Side-chain requirements of a nanobody directed at a PemK/MazF toxin

A surface that mixes hydrophobic side chains, charges of both signs and exposed backbone poses a difficult chemical problem: a binder must cover the nonpolar groups while compensating the polar ones for the water they lose. The target here, a type II toxin-antitoxin system PemK/MazF family toxin from the Terrabacteria group, presents such a surface to a nanobody (VHH). All structures and binding outcomes described are computed, not measured.

Target sequence: MVTAATPAHGELWHYLPTIAGREKPSSLGGDRVLIVSRTAANAILPTVLAVPVELTPKMPGLAVPFSDADPLPGLSAVVYRITPVYRPWLQDRIGVVSESTLRQVVGALVGLVAPDTVISPER

Starting nanobody: EVQLVESGGGLVQPGGSLTLSCAASGFTISNYLMAWYRQAPGKKRELVAYILSSGRTDYMKSVKGRFTISRDNAKNSVYLQMNSLRAEDTAVYYCAARPPDTSPPYWGQGTLVTVSS

In silico complex, binder last:
Amino acid sequence: MVTAATPAHGELWHYLPTIAGREKPSSLGGDRVLIVSRTAANAILPTVLAVPVELTPKMPGLAVPFSDADPLPGLSAVVYRITPVYRPWLQDRIGVVSESTLRQVVGALVGLVAPDTVISPER
Amino acid sequence: EVQLVESGGGLVQPGGSLTLSCAASGFTISNYLMAWYRQAPGKKRELVAYILSSGRTDYMKSVKGRFTISRDNAKNSVYLQMNSLRAEDTAVYYCAARPPDTSPPYWGQGTLVTVSS
């Protein structure tokens, strides 16, 4: 039985799918996610929406860097890789990102999924 | 008064080893994320390794397999064992303690590690 509190909007978590093979603890460096779905939704639904957080993202210009106010400065949120994460796969809570970083992450997500407002030109 | 005090830095030859220590006072590290950062001259401060209160660790790619972070909550201390040292490991090493909430982190003053032949 899981006794962890509801994952909250803005929390940074380590996660490990329970069906994945065994891995050494030091080799789990790519398994961090930032929870971006609202806490109220996380309490009800079996999954949360989360963004991977990486030490060395492949495209750092497309990632939101953590600042000194965040749990692990130097990591970056890779916003375009947002994915649903099954709540039981969340293992250790690492910390909570700053309001400023969370605003940047949410703003980047909105930019990715905002409605196109460009009216198609007439042919 | 909250303090983090690093020690164990020094001059070492390439291929050598050092153990850095970080002693905390004024608070108990047991619920804190503890981390080592380093800053080489002319470069930005970068994460080296961290250890969660659960004992889970992670490392930057260039030090994985050579460095080991550990914590001793009973001694209120964190360690960085550095093996197979290279010239590029030369930097000031900083200990950091991050509470589980959004409170500001604590930083140590740093200890210099010089790897030179």

Numbering is sequential along each chain and follows no antibody scheme. Substitutions are always in the binder, and each variant is made from and compared with the working design, the best so far.

1. L33I/R98T alters CDR1 Leu33, which rests against target Leu72, and CDR3 Arg98, which hydrogen-bonds to the target backbone at Asp68, Asp70 and Pro71. The pair is expected to enhance affinity and is carried forward. Ile33 meets target Ile94, Thr98 keeps the Pro71 bond, and binder Pro105 gains contact with target Pro73. The branched side chains may fit more closely, though neither can be credited alone.

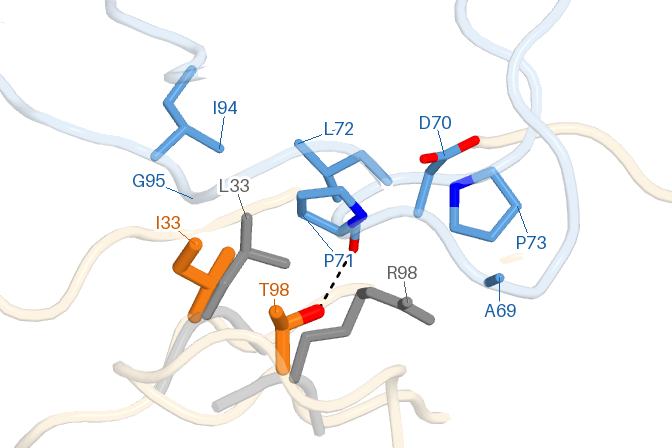
L33I/R98T near target Pro71, Leu72 and Ile94, with old side chains gray, new ones orange and target residues blue. In every panel, a dashed line is a polar contact in that particular model; only those that persist from model to model count as bonds in the text.

2. R56H/P100R replaces CDR2 Arg56, lying against target His14 and Asp92, and CDR3 Pro100, whose backbone hydrogen-bonds to target Arg93. Predicted affinity is essentially unchanged, and the working design stands. His56 bonds to His14, while Arg100 bonds to target Arg93 and Val96. Repulsion between the arginines may offset the added bonding.

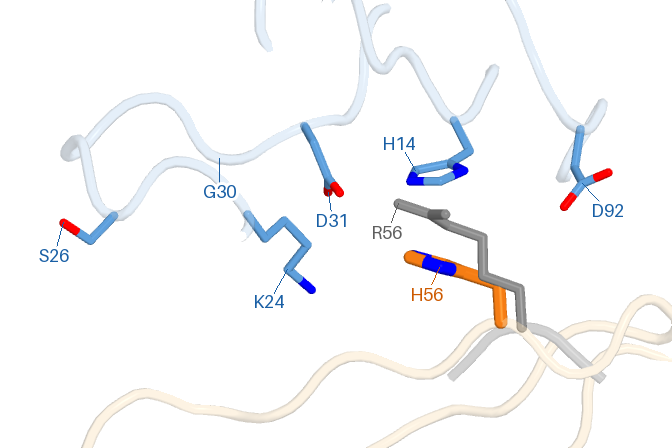
R56H beside target His14 and Asp92.

3. P100D/P105H removes the CDR3 prolines that contact target Arg93 and Pro73, respectively. The predicted effect is strongly negative. No reliable binding geometry emerges, possibly because the loop loses rigidity or tolerates the new side chains poorly.

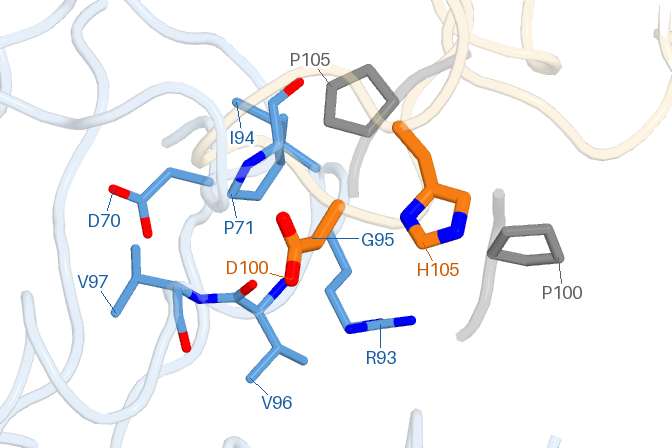
P100D/P105H overlaid on the working design's pose, near target Pro71 and Arg93.

4. T98D puts a carboxylate in place of the threonine that bonds to the backbone of target Pro71. It is predicted to destabilize the complex severely, leaving no dependable pose. Ionized aspartate cannot donate a hydrogen bond and probably repels the Pro71 carbonyl.

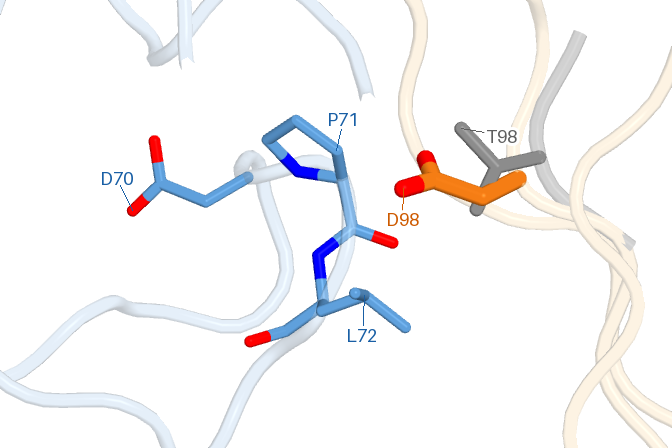
T98D overlaid on the working design's pose, beside target Asp70, Pro71 and Leu72.

5. S54L/R56H changes CDR2 Ser54, hydrogen-bonded to target Asp92, and Arg56, which touches target His14 and Asp92. The combination is computed to be unfavorable. Leu54 only grazes Asp92, His56 retains just the His14 contact, and the binder shifts, parting its Tyr50 from His14. Removing both polar partners of Asp92 may be responsible.

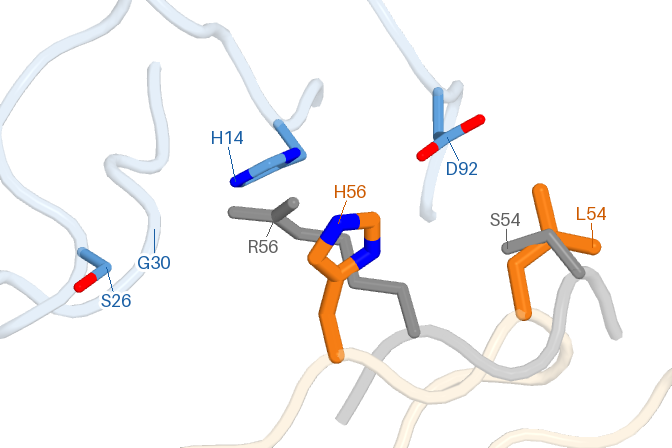
S54L/R56H near target His14 and Asp92.

6. D58N/P100E neutralizes CDR2 Asp58, salt-bridged to target Arg32, and adds an acid where Pro100 contacts target Arg93. This is expected to reduce affinity sharply. The binder cannot be placed with confidence; the lost charge pair, the new glutamate or both could be the cause.

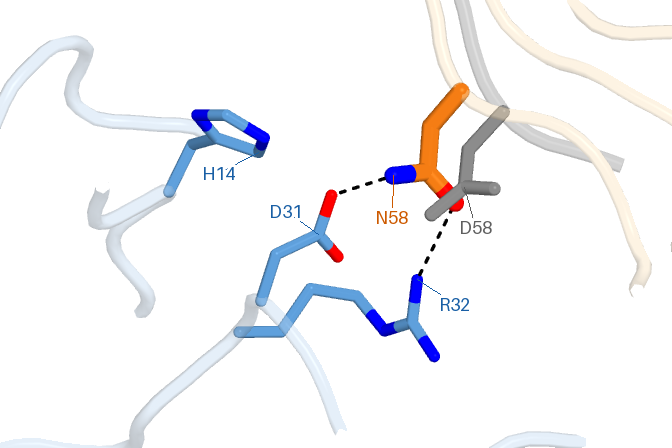
D58N beside target His14, Asp31 and Arg32.

7. Y50F/P104M alters CDR2 Tyr50, hydrogen-bonded to target His14 and Arg32, and CDR3 Pro104, which brushes target Asp68 and Ala69. The change is expected to hurt. Phe50 lies against target Arg32 and Leu72 without hydrogen bonds, and Met104 contacts Ala69. The missing hydroxyl is a plausible cause, although its effect is not isolated.

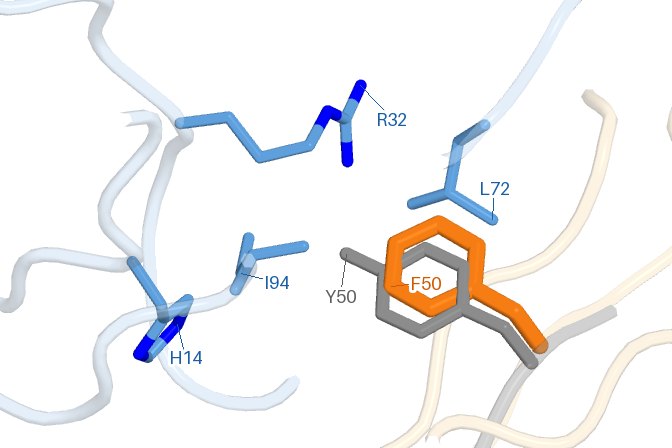
Y50F among target His14, Arg32, Leu72 and Ile94.

8. L52I/S54N modifies CDR2 where Leu52 touches target Asp92 and Ile94 and Ser54 bonds to Asp92. The predicted effect is neutral, and the pair is not retained. Ile52 loses Ile94 but stays against Asp92, and Asn54 preserves the hydrogen bond, suggesting room for conservative changes.

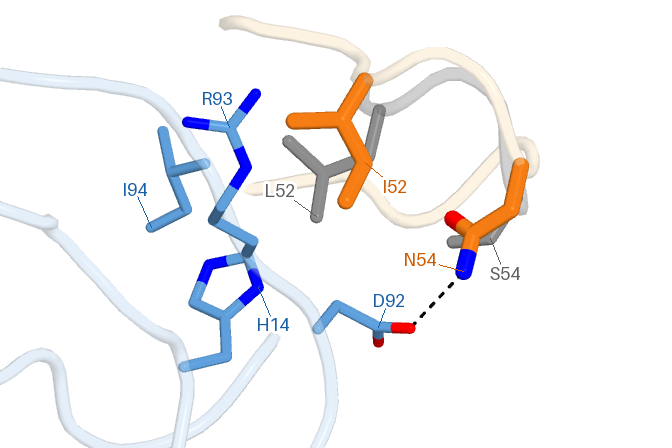
L52I/S54N near target Asp92 and Ile94.

9. T102A shortens a CDR3 threonine that leans on target Val96. Computed affinity stays about level, so Thr102 remains. Ala102 only skims target Ala69 and Val96, which implies that the original contact contributes little.

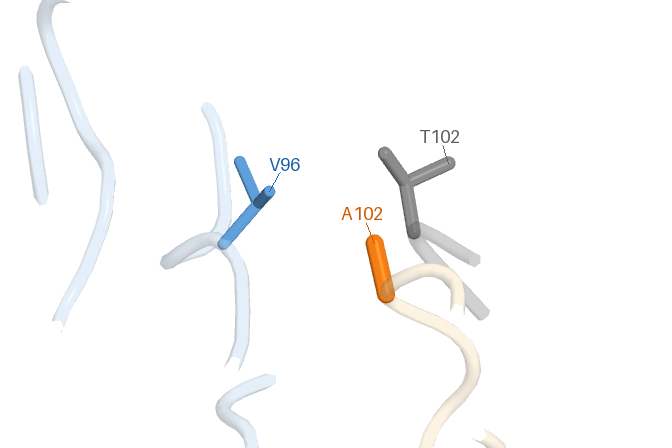
T102A beside target Val96.

10. T102W introduces a large indole at the same contact with target Val96. The substitution is computed to be unfavorable. Trp102 finds no persistent partner on the target, perhaps because it is too bulky to settle there.

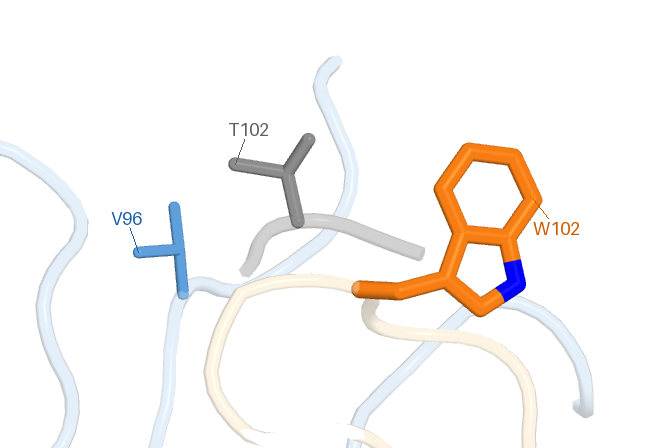
T102W beside target Val96.

11. Y50N/D58G shortens Tyr50, which engages target His14, Arg32 and Leu72, and deletes the Asp58 side chain that pairs with Arg32. Together they are predicted to destabilize the complex greatly. No credible pose remains, probably because aromatic packing and charge pairing disappear together.

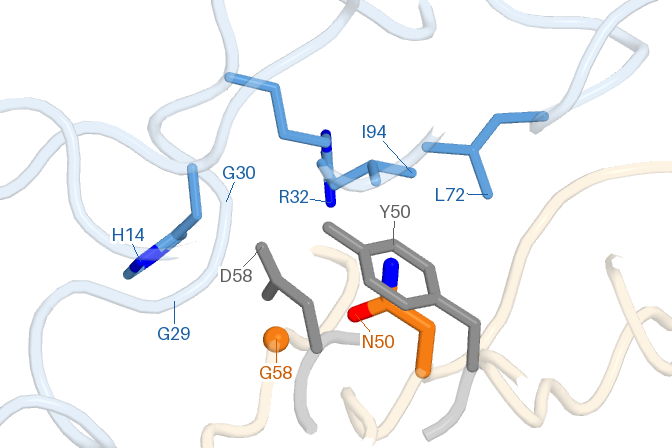
Y50N/D58G near target His14, Arg32 and Leu72.

12. T98I exchanges the threonine bonded to target Pro71 for a larger, nonpolar branched residue. It is expected to hurt considerably, and the binding geometry becomes uncertain. Either added bulk or the missing hydroxyl could explain this.

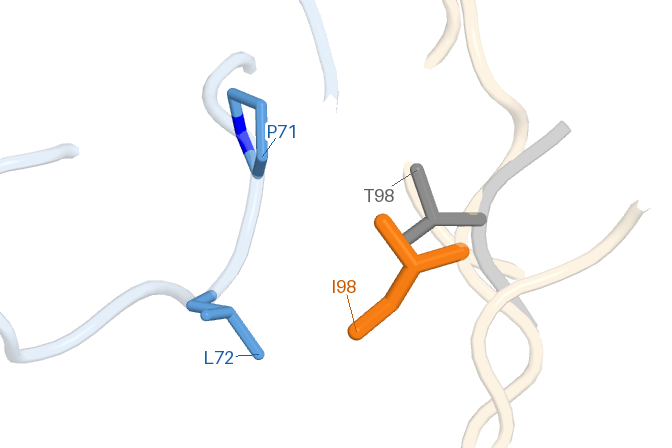
T98I beside target Pro71 and Leu72.

13. Y50T/L52K replaces the ring lying on target His14 and Leu72 and the leucine against target Asp92 and Ile94. The predicted effect is strongly negative, with no well-defined complex. Threonine presumably lacks the reach of tyrosine, and lysine may bring charge onto a partly hydrophobic patch.

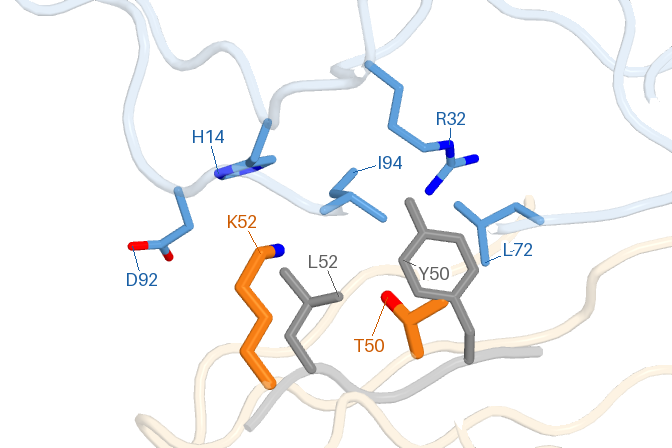
Y50T/L52K near target His14, Leu72, Asp92 and Ile94.

14. T98V swaps hydroxyl for methyl in the residue bonded to target Pro71, nearly preserving its shape. It is expected to reduce affinity markedly and yields no trustworthy pose. Bulk is therefore an unlikely explanation. Threonine and arginine can donate a side-chain hydrogen bond to the Pro71 carbonyl, whereas aspartate, isoleucine and valine cannot, so a donor appears necessary.

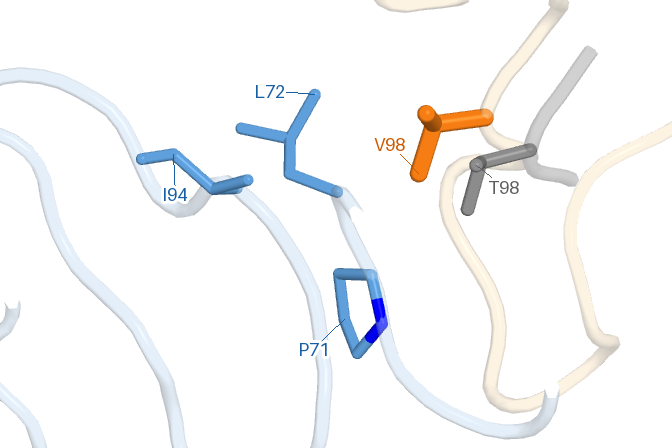
T98V near target Pro71, Leu72 and Ile94.

15. P99S changes a CDR3 proline that has no lasting contact with the target. It is computed to be favorable and joins the working design. Ser99 also lacks a stable target partner, so the contacts do not explain the gain.

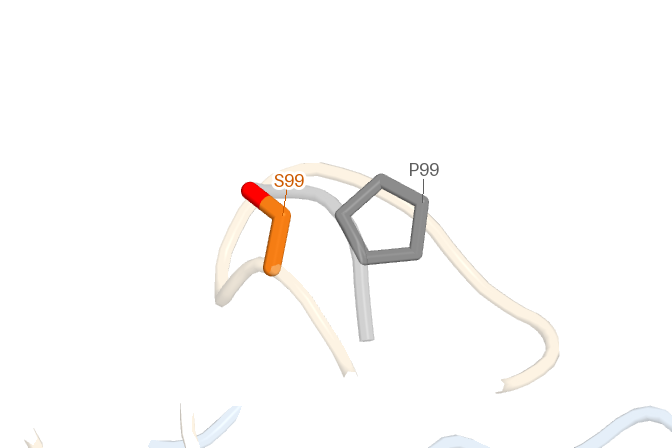
P99S, with no target residue close enough to be drawn.

16. P104N/P105S replaces Pro104, now against target Ala69, and Pro105, against target Pro71 and Pro73. The pair is expected to help and is carried forward. Asn104 makes no sustained contact, while Ser105 hydrogen-bonds to the backbone of target Asp68. The binder shifts: its Ile33, Arg56 and Asp58 gain packing with target Pro71, Asp92 and His14, respectively. Its Leu52 and Ser54 release Asp92, and its Arg45 loses a salt bridge to Asp68. The benefit may come from the new bond or the repositioning.

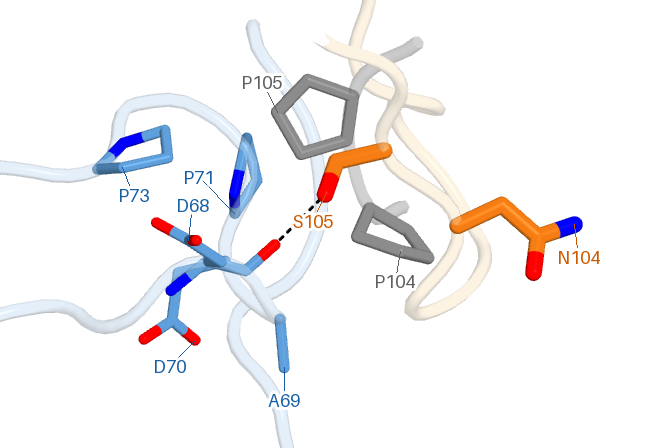
P104N/P105S near target Asp68, Ala69, Pro71 and Pro73.

17. I33L/S105P restores starting residues where Ile33 touches target Pro71 and Ile94 and Ser105 bonds to target Asp68. The reversion is computed to be highly unfavorable. Leu33 trades Ile94 for target Leu72, and Pro105 lies against target Asp70 and Pro73 without the hydrogen bond. Binder Arg45 regains its salt bridge, but binder Arg56 loses its bond to target His14. Ile33, Ser105 or both seem to support the preferred arrangement.

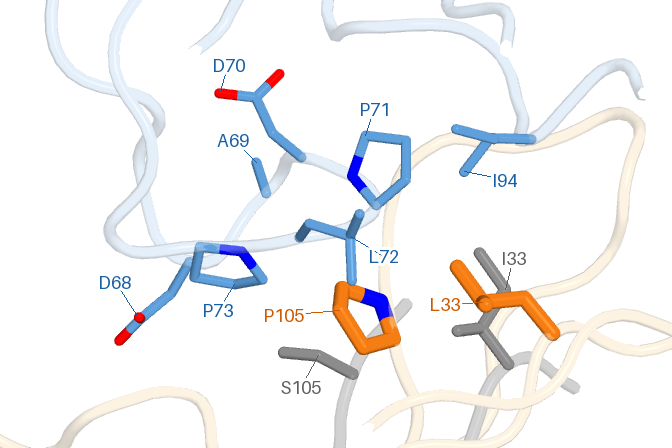
I33L/S105P near target Asp68, Leu72, Pro73 and Ile94.

The best design overall is variant 16, which carries L33I/R98T/P99S/P104N/P105S. Its interface is modelled with confidence, and it is predicted to be far more favorable than the start.

Final sequence: EVQLVESGGGLVQPGGSLTLSCAASGFTISNYIMAWYRQAPGKKRELVAYILSSGRTDYMKSVKGRFTISRDNAKNSVYLQMNSLRAEDTAVYYCAATSPDTSNSYWGQGTLVTVSS

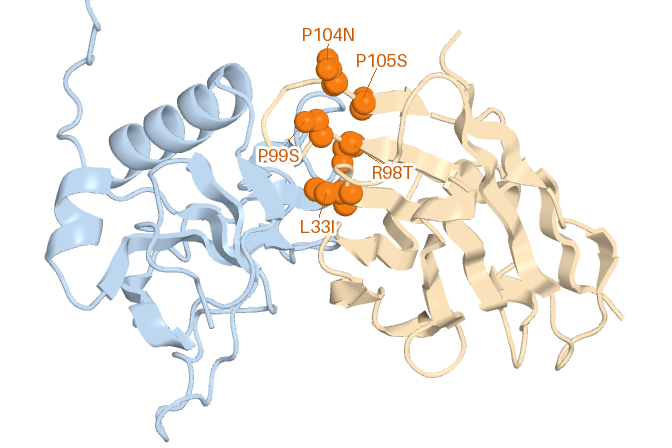
The final complex, with the target pale blue, the binder pale orange and side chains that differ from the start as orange spheres.

The predictions favor a binder that hydrogen-bonds to the backbone of the target loop from Asp68 to Pro73. The clearest preference is for a donor at binder position 98, where threonine reaches target Pro71. The hydroxyl-bearing binder residues Ser105 and Tyr37 likewise bond to target Asp68 and Pro73. Nonpolar packing surrounds these bonds, with binder Ile33 and Leu52 on target Ile94, and framework Leu47, Met60 and Trp107 on target Leu75, Leu55 and Pro73.

Beside that loop, the models favor an aromatic ring with a hydroxyl at binder position 50, facing target His14 and Leu72. Complementary charges complete the final interface, pairing binder Arg56, Asp58 and Asp101 with target Asp92, Arg32 and Arg93. In CDR3, serine is preferred to proline at 99, and a small residue suffices at 102. The predictions argue against acidic or nonpolar residues at 98 and tryptophan at 102. Less certainly, because the evidence comes from paired substitutions, they also disfavor replacing Tyr50 or Asp58, placing leucine at 54, or placing an acid at 100.